The target is the HTH-type transcriptional repressor SmtB from Corynebacterium.

Target sequence: MPEHTDASSALHAHNRAASTVLGALGSEIRISILALLIEREYLVSELVTQLHRPQPLISQHLRVLKNAGIVVSHPQGRSRCYRLRTPELSDLFREIISLAATAHQYLPPATSAHTATQSDVD

Starting antibody Fv, numbered sequentially along each chain: VH: QVQLQESGPGLVKPSETLSLTCTVSGFSVLLYYHHWVRQAPGKGLEWLGVIFETWLINYNTPFTSRLTISVDTSKNQFSLKLSSVTAADTAVYYCARSDSHAFDHWGQGTLVTVSS VL: EIVLTQSPDFQSVTPKEKVTITCRASQSVGSALHWYQQKPDQSPKLLIKHATTLVSGIPSRFSGSGSGTDFTLTINSLEAEDAATYYCQQPLSFPITFGQGTKLEIK

Co-folded model of the target and the binder:
Amino acid sequence: MPEHTDASSALHAHNRAASTVLGALGSEIRISILALLIEREYLVSELVTQLHRPQPLISQHLRVLKNAGIVVSHPQGRSRCYRLRTPELSDLFREIISLAATAHQYLPPATSAHTATQSDVD
Amino acid sequence: QVQLQESGPGLVKPSETLSLTCTVSGFSVLLYYHHWVRQAPGKGLEWLGVIFETWLINYNTPFTSRLTISVDTSKNQFSLKLSSVTAADTAVYYCARSDSHAFDHWGQGTLVTVSS
Amino acid sequence: EIVLTQSPDFQSVTPKEKVTITCRASQSVGSALHWYQQKPDQSPKLLIKHATTLVSGIPSRFSGSGSGTDFTLTINSLEAEDAATYYCQQPLSFPITFGQGTKLEIK
């Protein structure tokens, strides 16, 4: 099989990158973090307060988002501040929410929420 | 066209519950942060609270025991209930949408008078 | 809670003059400060975001400056239609707060 650089090889790399990004979005707590970040940047301590979750857990999920290229951070005083990497990501997030709201209307009533902990890789 | 419009009774008796609804059009109520802001006659603007989607809610401190903000997605509306009202709650009530917590679209406002 | 204090509370001004309104925050808000105009019997209108960014459709005679705790709204050549009450607002922390307002009237 030919394994030289060509359009097929570049397509597989893009598919892997897209899969990584979608995987990073596939968590209820990461969606909740993004809901805050579409409005403004936040310190880790502020995210902890707003989401009522322990700081180690919030930090773990921020690392997943950062490693996927969705958020960036910078130091602010003795803390770190997080924001969306580009403003266009807020529009993407709104499209995801719009799609989810439409899909929810057509879901069976027995659809139950599952804890996001199982979908997160420890 | 992005529009917000407040509706509800203009007169409420003391000790009763003030109930207002904001109908949004041109966008889904789920996609933006939505706020209630009020203004007593001749006074400044007072932020009451915010909701994003159905669950992300913050209230201004004096109102935490009396205020409920909620969303009805099927009607593309969000609502305010303020219990145990007094004359001090007489104000024009605005609903607003935000981006970056900047209120870029406002309803026209509705006067609610608390009077016996 | 972040308290915003505007100065002056009231100003009577002559058309074509330069007008400045200040807003002081009780603690640093960085560049996180917005300005609104409210004409009588109307809803507030967003003028300036993030201390300095003029909103699309707002006349260029309006400008904002400042950071940290001290902010200024400037109207470079006052027009009669600019008679209104002006508010600053911090979006940084809950509760979201407004300044007490500055009322401009035409002499």

All structures and binding changes here are computed predictions, not measurements.

The first design mutates heavy Ser100 to Arg, and the predicted effect is negative. Ser100, in CDR-H3, makes a backbone hydrogen bond to target Glu39. Arg could in principle keep that bond, but the variant cannot be placed reliably, so the cause is unclear. The starting design remains the best so far.

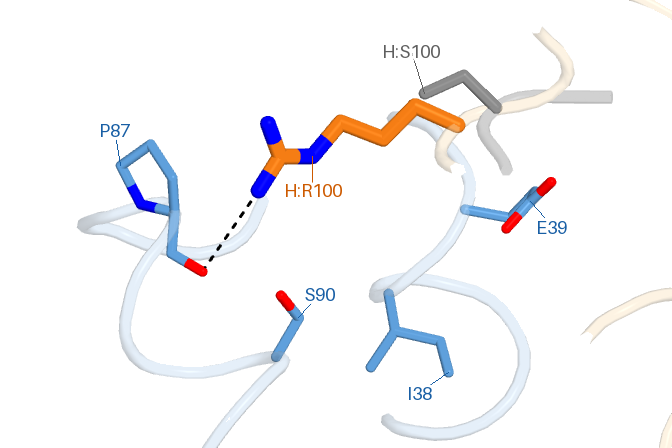
Heavy Ser100 to Arg near target Glu39 and Pro87, with the old side chain gray, the new one orange and target residues blue. These views use one predicted model apiece and draw its polar contacts as dashes; only those that persist from model to model count as bonds in the text.

Heavy Phe52 to Trp gives a large predicted loss. This CDR-H2 ring rests on a hydrophobic patch formed by target Ala35, Ile38 and Phe93. The variant's binding mode is uncertain, but the larger indole may not fit there. Phe52 stays.

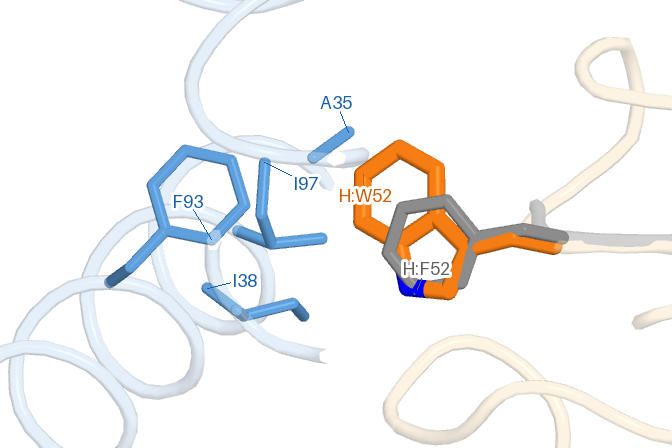
Heavy Phe52 to Trp, with target Ala35, Ile38, Phe93 and Ile97.

Heavy Tyr33 to Phe together with heavy Ser100 to Asn comes out far behind in the prediction. Tyr33, in CDR-H1, hydrogen bonds to the backbone of target Ala35 and lies against target Ile38 and Glu39. Phe lacks the hydroxyl for that bond, while Asn100 might disturb the backbone bond to Glu39. No dependable structure emerges, and neither mutation can be blamed alone.

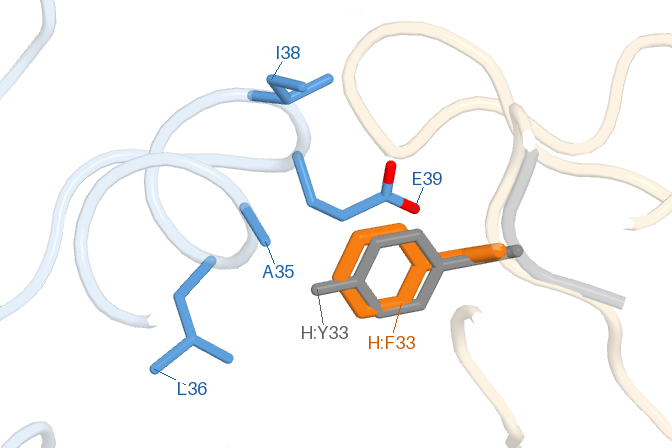
Heavy Tyr33 to Phe, with target Ala35, Ile38 and Glu39.

The next design pairs heavy Leu31 to Glu with heavy Phe52 to Val, and the predicted effect is strongly negative. Leu31, in CDR-H1, lies against target Arg94, Ile97 and Ser98, and its backbone hydrogen bonds to Arg94. The new contacts are unresolved. Glu plausibly brings a charge too near the nonpolar Ile97, and Val may leave the patch under Phe52 poorly covered.

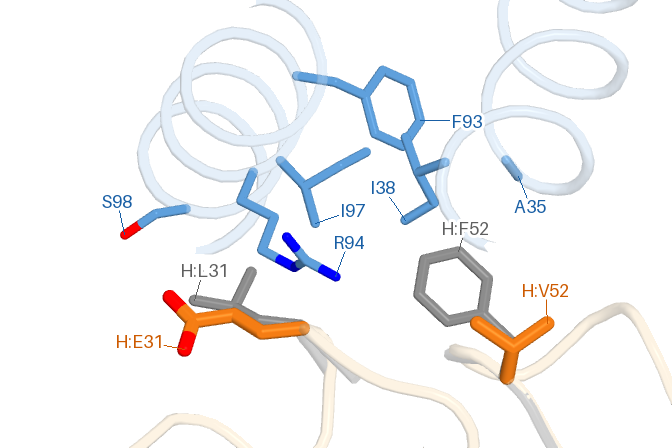
Heavy Leu31 to Glu and Phe52 to Val, overlaid on the earlier pose near target Ile38, Phe93, Arg94 and Ile97.

Light Leu92 to Arg brings a predicted gain. This CDR-L3 position keeps its backbone hydrogen bond to target Arg40, and the new side chain adds a salt bridge with target Glu46. It also puts a positive charge close to Arg40, but the salt bridge appears to outweigh that repulsion. This becomes the best design so far.

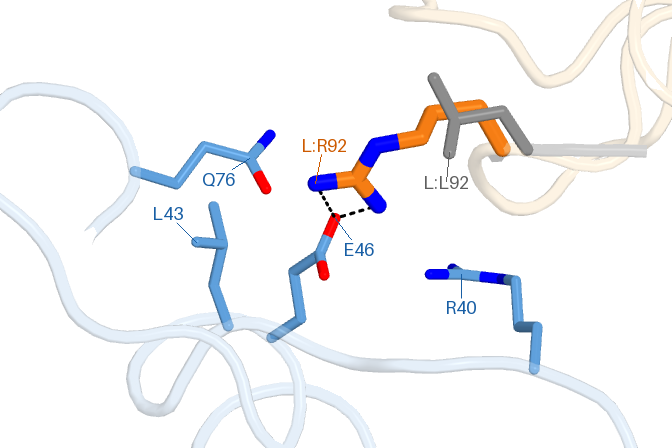
Light Leu92 to Arg, with target Arg40, Leu43, Glu46 and Gln76.

With light Arg92 to Glu, the design falls behind in the prediction. Its geometry is uncertain, but reversing the charge rules out the salt bridge with target Glu46, and any attraction to target Arg40 apparently does not compensate. Arg92 is kept.

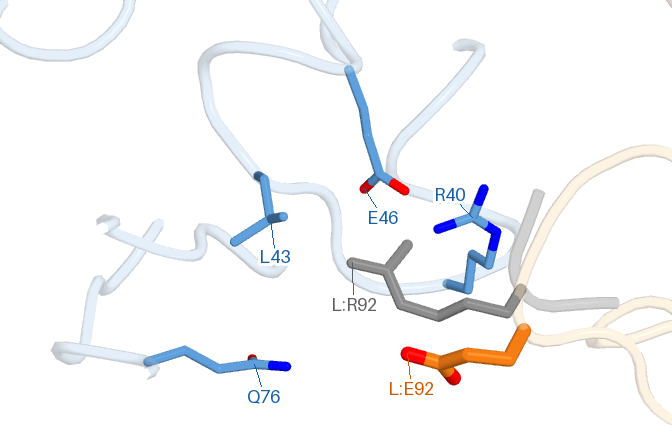
Light Arg92 to Glu, near target Arg40 and Glu46.

Combining heavy Leu31 to Glu, Leu56 to Phe and Asp99 to Arg produces a large predicted loss. Leu56, in CDR-H2, sits against target Ala35 and Leu36, where a rigid ring could crowd the helix. Asp99, in CDR-H3, only grazes target Glu39 and Arg94. Heavy Glu31 again appears in a poorly rated design, but with several mutations and no trustworthy structure, its share is unknown.

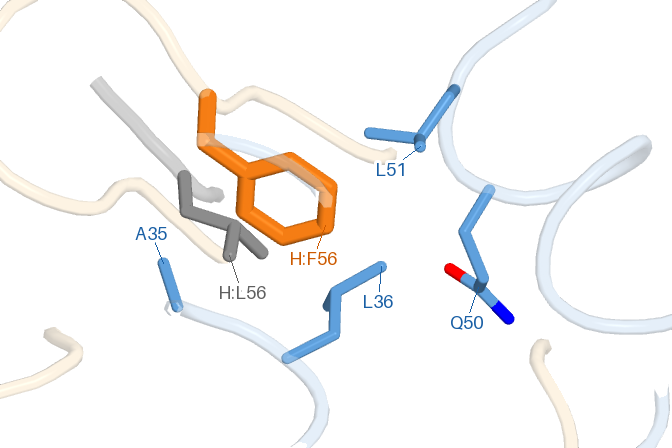
Heavy Leu56 to Phe, with target Ala35, Leu36, Gln50 and Leu51.

Heavy Phe52 to Ile with heavy Ser98 to Ala has a strongly negative predicted effect. Ala removes the CDR-H3 hydroxyl that hydrogen bonds to target Glu39. Ile is hydrophobic but lacks the broad face that Phe offers target Ala35, Ile38 and Phe93. Either change could matter, and the modelled complex is too uncertain to separate them.

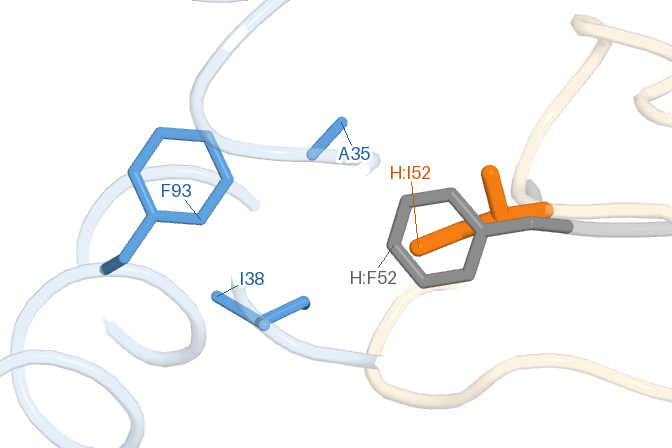
Heavy Phe52 to Ile, with target Ala35, Ile38 and Phe93.

Heavy Tyr33 to Val ends up far behind the best design so far in the prediction. Although the variant's placement is unreliable, Val cannot supply the side-chain hydrogen bond to the backbone of target Ala35. It is probably also too short to cover target Ile38 and Glu39.

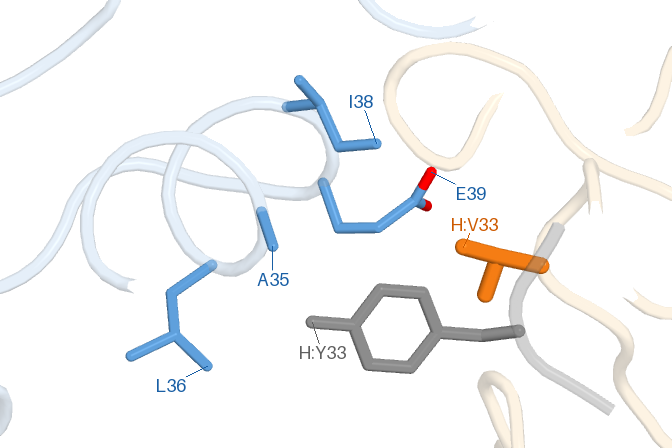
Heavy Tyr33 to Val, near target Ala35, Ile38 and Glu39.

Heavy Glu53 to Leu is combined with light Phe94 to Asp, and the predicted effect is positive. In CDR-H2, Glu53 hardly reaches target Ile97, whereas Leu settles against both target Phe93 and Ile97. Heavy Leu30 also gains contact with Ile97. In CDR-L3, the contact of Phe94 with target Gln50 gives way to an Asp that only skims target Arg40 and Gln50. Better coverage of the hydrophobic patch is a plausible explanation, though neither mutation is tested alone. Both are carried forward.

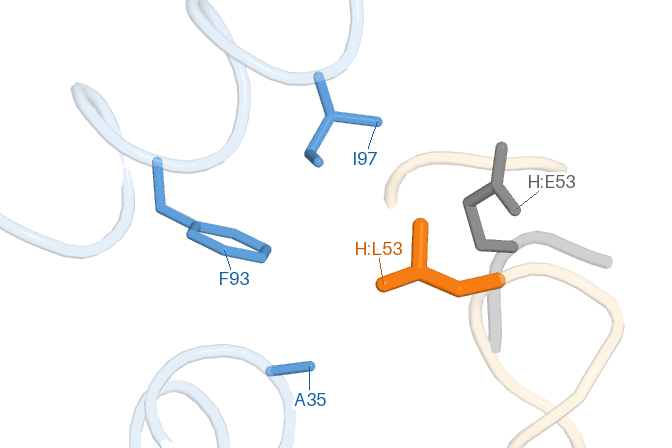
Heavy Glu53 to Leu, with target Ala35, Phe93 and Ile97.

Light Arg92 to Lys plus light Asp94 to Pro results in a large predicted loss. Lys keeps the charge but may not reach target Glu46 as well as Arg does. Asp94 has little contact to lose, yet Pro could bend the loop that hydrogen bonds to target Arg40. Without a credible structure, both ideas remain conjecture.

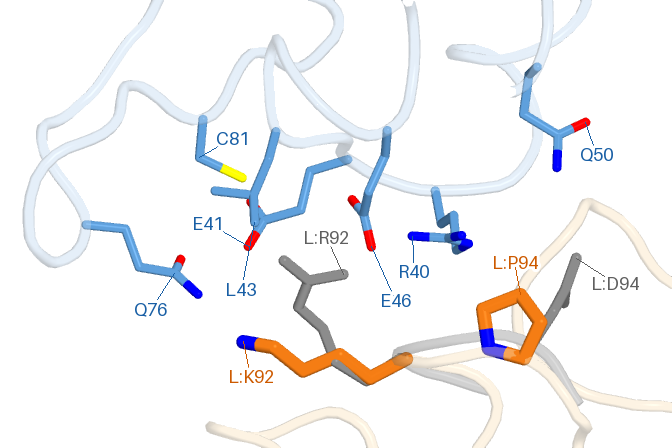
Light Arg92 to Lys and Asp94 to Pro, overlaid on the earlier pose near target Arg40, Glu46 and Gln50.

Heavy Ser100 to Arg, now made on the best design so far, comes out ahead in the prediction. In this background Ser100 only brushes target Glu39. Arg restores the backbone hydrogen bond to it and rests against target Pro87, so it is kept. The same mutation is unfavorable in the starting design, which suggests that its value depends on how the intervening mutations position the loop.

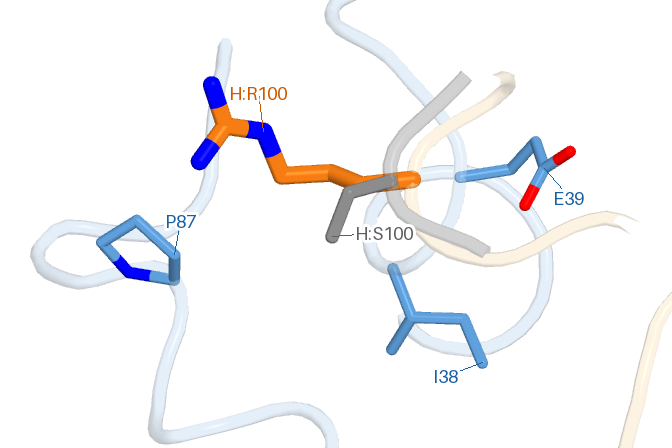
Heavy Ser100 to Arg, with target Ile38, Glu39 and Pro87.

Mutating heavy Phe52 to Tyr, Asp99 to Trp and Arg100 to His gives a predicted loss. Tyr52 and His100 keep the contacts of the residues they replace. Asp99, however, by now forms a salt bridge with target Arg94, which Trp trades for packing against target Ile38, Ser90 and Arg94. The backbone hydrogen bond from heavy Leu31 to Arg94 also disappears. Losing these polar contacts may cost more than the packing returns, and the mutations are dropped.

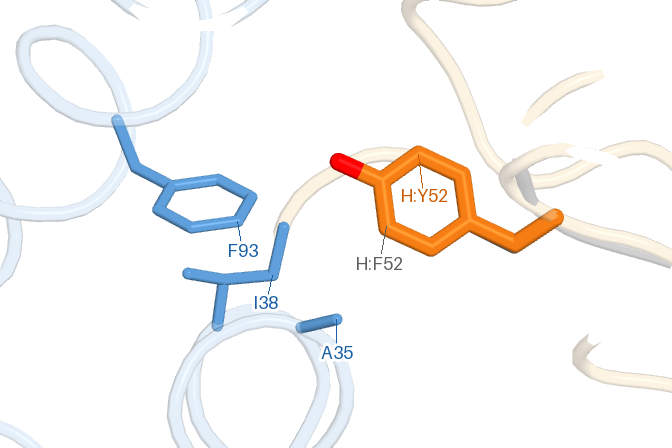
Heavy Phe52 to Tyr, with target Ala35, Ile38 and Phe93.

For light Pro91 to Asn, the predicted effect is strongly negative. This CDR-L3 Pro has only marginal contact with target Arg40, as Asn does with target Glu39 and Arg40. The losses appear elsewhere: heavy Leu31, Trp55 and His101 no longer lie against target Arg94, Ala35 and Glu39, respectively. In this background, the rigid Pro may help hold the neighboring loops in place.

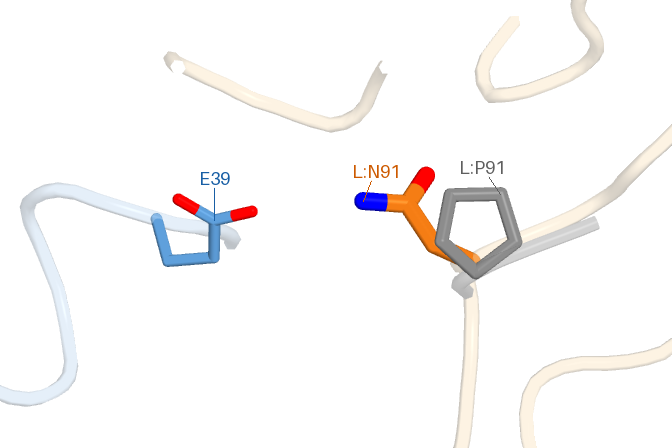
Light Pro91 to Asn, with target Glu39.

Heavy Leu30 to Ile is about neutral in the prediction. Either side chain at this CDR-H1 position meets target Ile97, suggesting that the contact tolerates a change in branching. Leu30 stays.

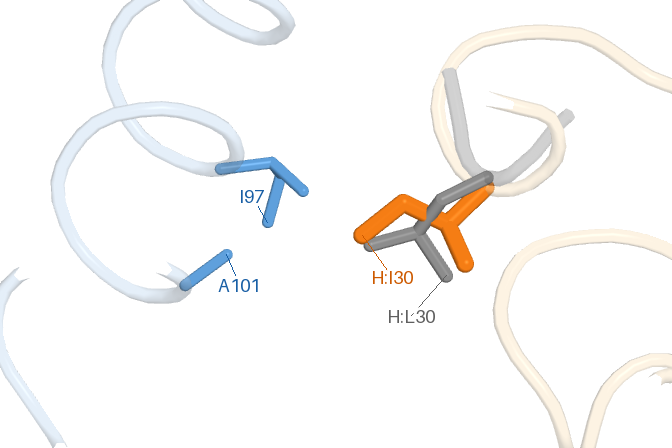
Heavy Leu30 to Ile, with target Ile97 and Ala101.

A design with heavy His101 to Gly, light Pro91 to Asn and light Ser93 to Ala shows a predicted gain. In CDR-H3, Gly101 keeps the backbone hydrogen bond to target Glu39 but gives up the packing of His against target Glu39 and Arg40. Light Asn91 and Ala93 make only glancing contact, like their predecessors, so the contacts do not explain the gain. Since Asn91 alone is strongly unfavorable, removing the His ring may make room for it or let the loops settle differently. All three mutations are carried forward.

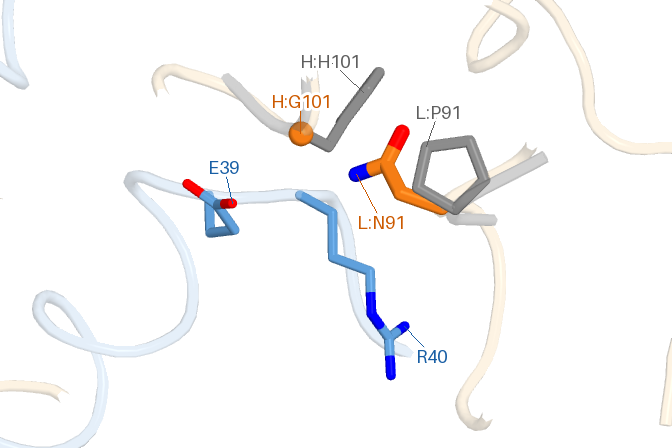
Heavy His101 to Gly and light Pro91 to Asn, with target Glu39 and Arg40.

Heavy His34 to Ser leaves the prediction essentially level. Neither residue at this CDR-H1 position makes lasting contact with the target, which fits the result. His34 is retained.

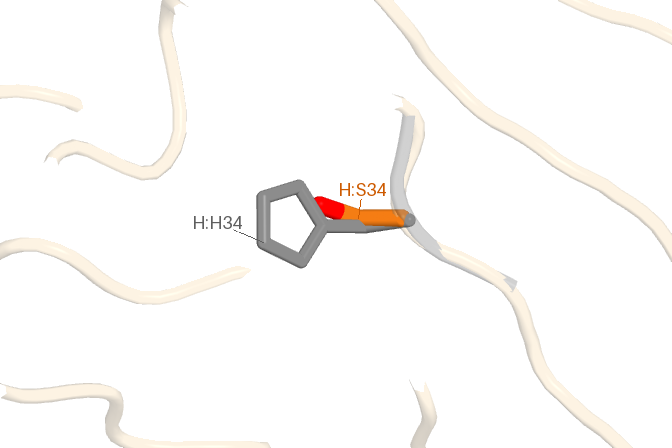
Heavy His34 to Ser, with no target residue close enough to draw.

The best design overall carries heavy Glu53 to Leu, Ser100 to Arg and His101 to Gly, with light Pro91 to Asn, Leu92 to Arg, Ser93 to Ala and Phe94 to Asp. It comes out far ahead of the start in the prediction, and its interface is modelled with confidence.

Final sequence: VH: QVQLQESGPGLVKPSETLSLTCTVSGFSVLLYYHHWVRQAPGKGLEWLGVIFLTWLINYNTPFTSRLTISVDTSKNQFSLKLSSVTAADTAVYYCARSDRGAFDHWGQGTLVTVSS VL: EIVLTQSPDFQSVTPKEKVTITCRASQSVGSALHWYQQKPDQSPKLLIKHATTLVSGIPSRFSGSGSGTDFTLTINSLEAEDAATYYCQQNRADPITFGQGTKLEIK

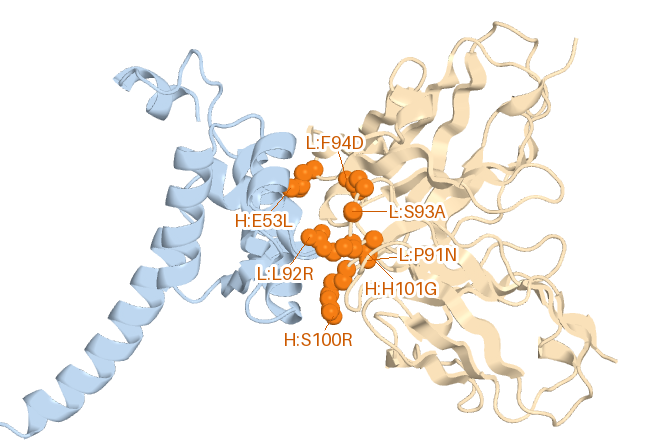
The final complex, with the target pale blue, the binder pale orange and side chains that differ from the start as orange spheres.

Against SmtB, the predictions favor a binder that covers the hydrophobic helical surface of target Ala35, Ile38, Phe93 and Ile97. Heavy Tyr33 and Phe52 are central, with Tyr also supplying a hydrogen bond to the target backbone. Around them, heavy Leu30, Leu31, Leu53, Trp55 and Leu56 provide nonpolar contact, and Ile serves about equally well at heavy position 30.

The predictions also favor partners for the target's charged and polar residues. Target Glu39 takes hydrogen bonds from heavy Ser98 and the backbone of heavy Arg100 and Gly101. Target Arg94 pairs with heavy Asp99 and the backbone of heavy Leu31, target Gln50 with heavy Asn58, and target Glu46 with the long, positive side chain of light Arg92.

The clearest choices to avoid are Trp at heavy 52, Val at heavy 33 and Glu at light 92. Smaller side chains at heavy 52, Glu at heavy 31 and Pro at light 94 are suspect, though seen only in combinations. Heavy Arg100 and light Asn91 each appear in both a predicted loss and a predicted gain, so they are best judged together with the surrounding loops.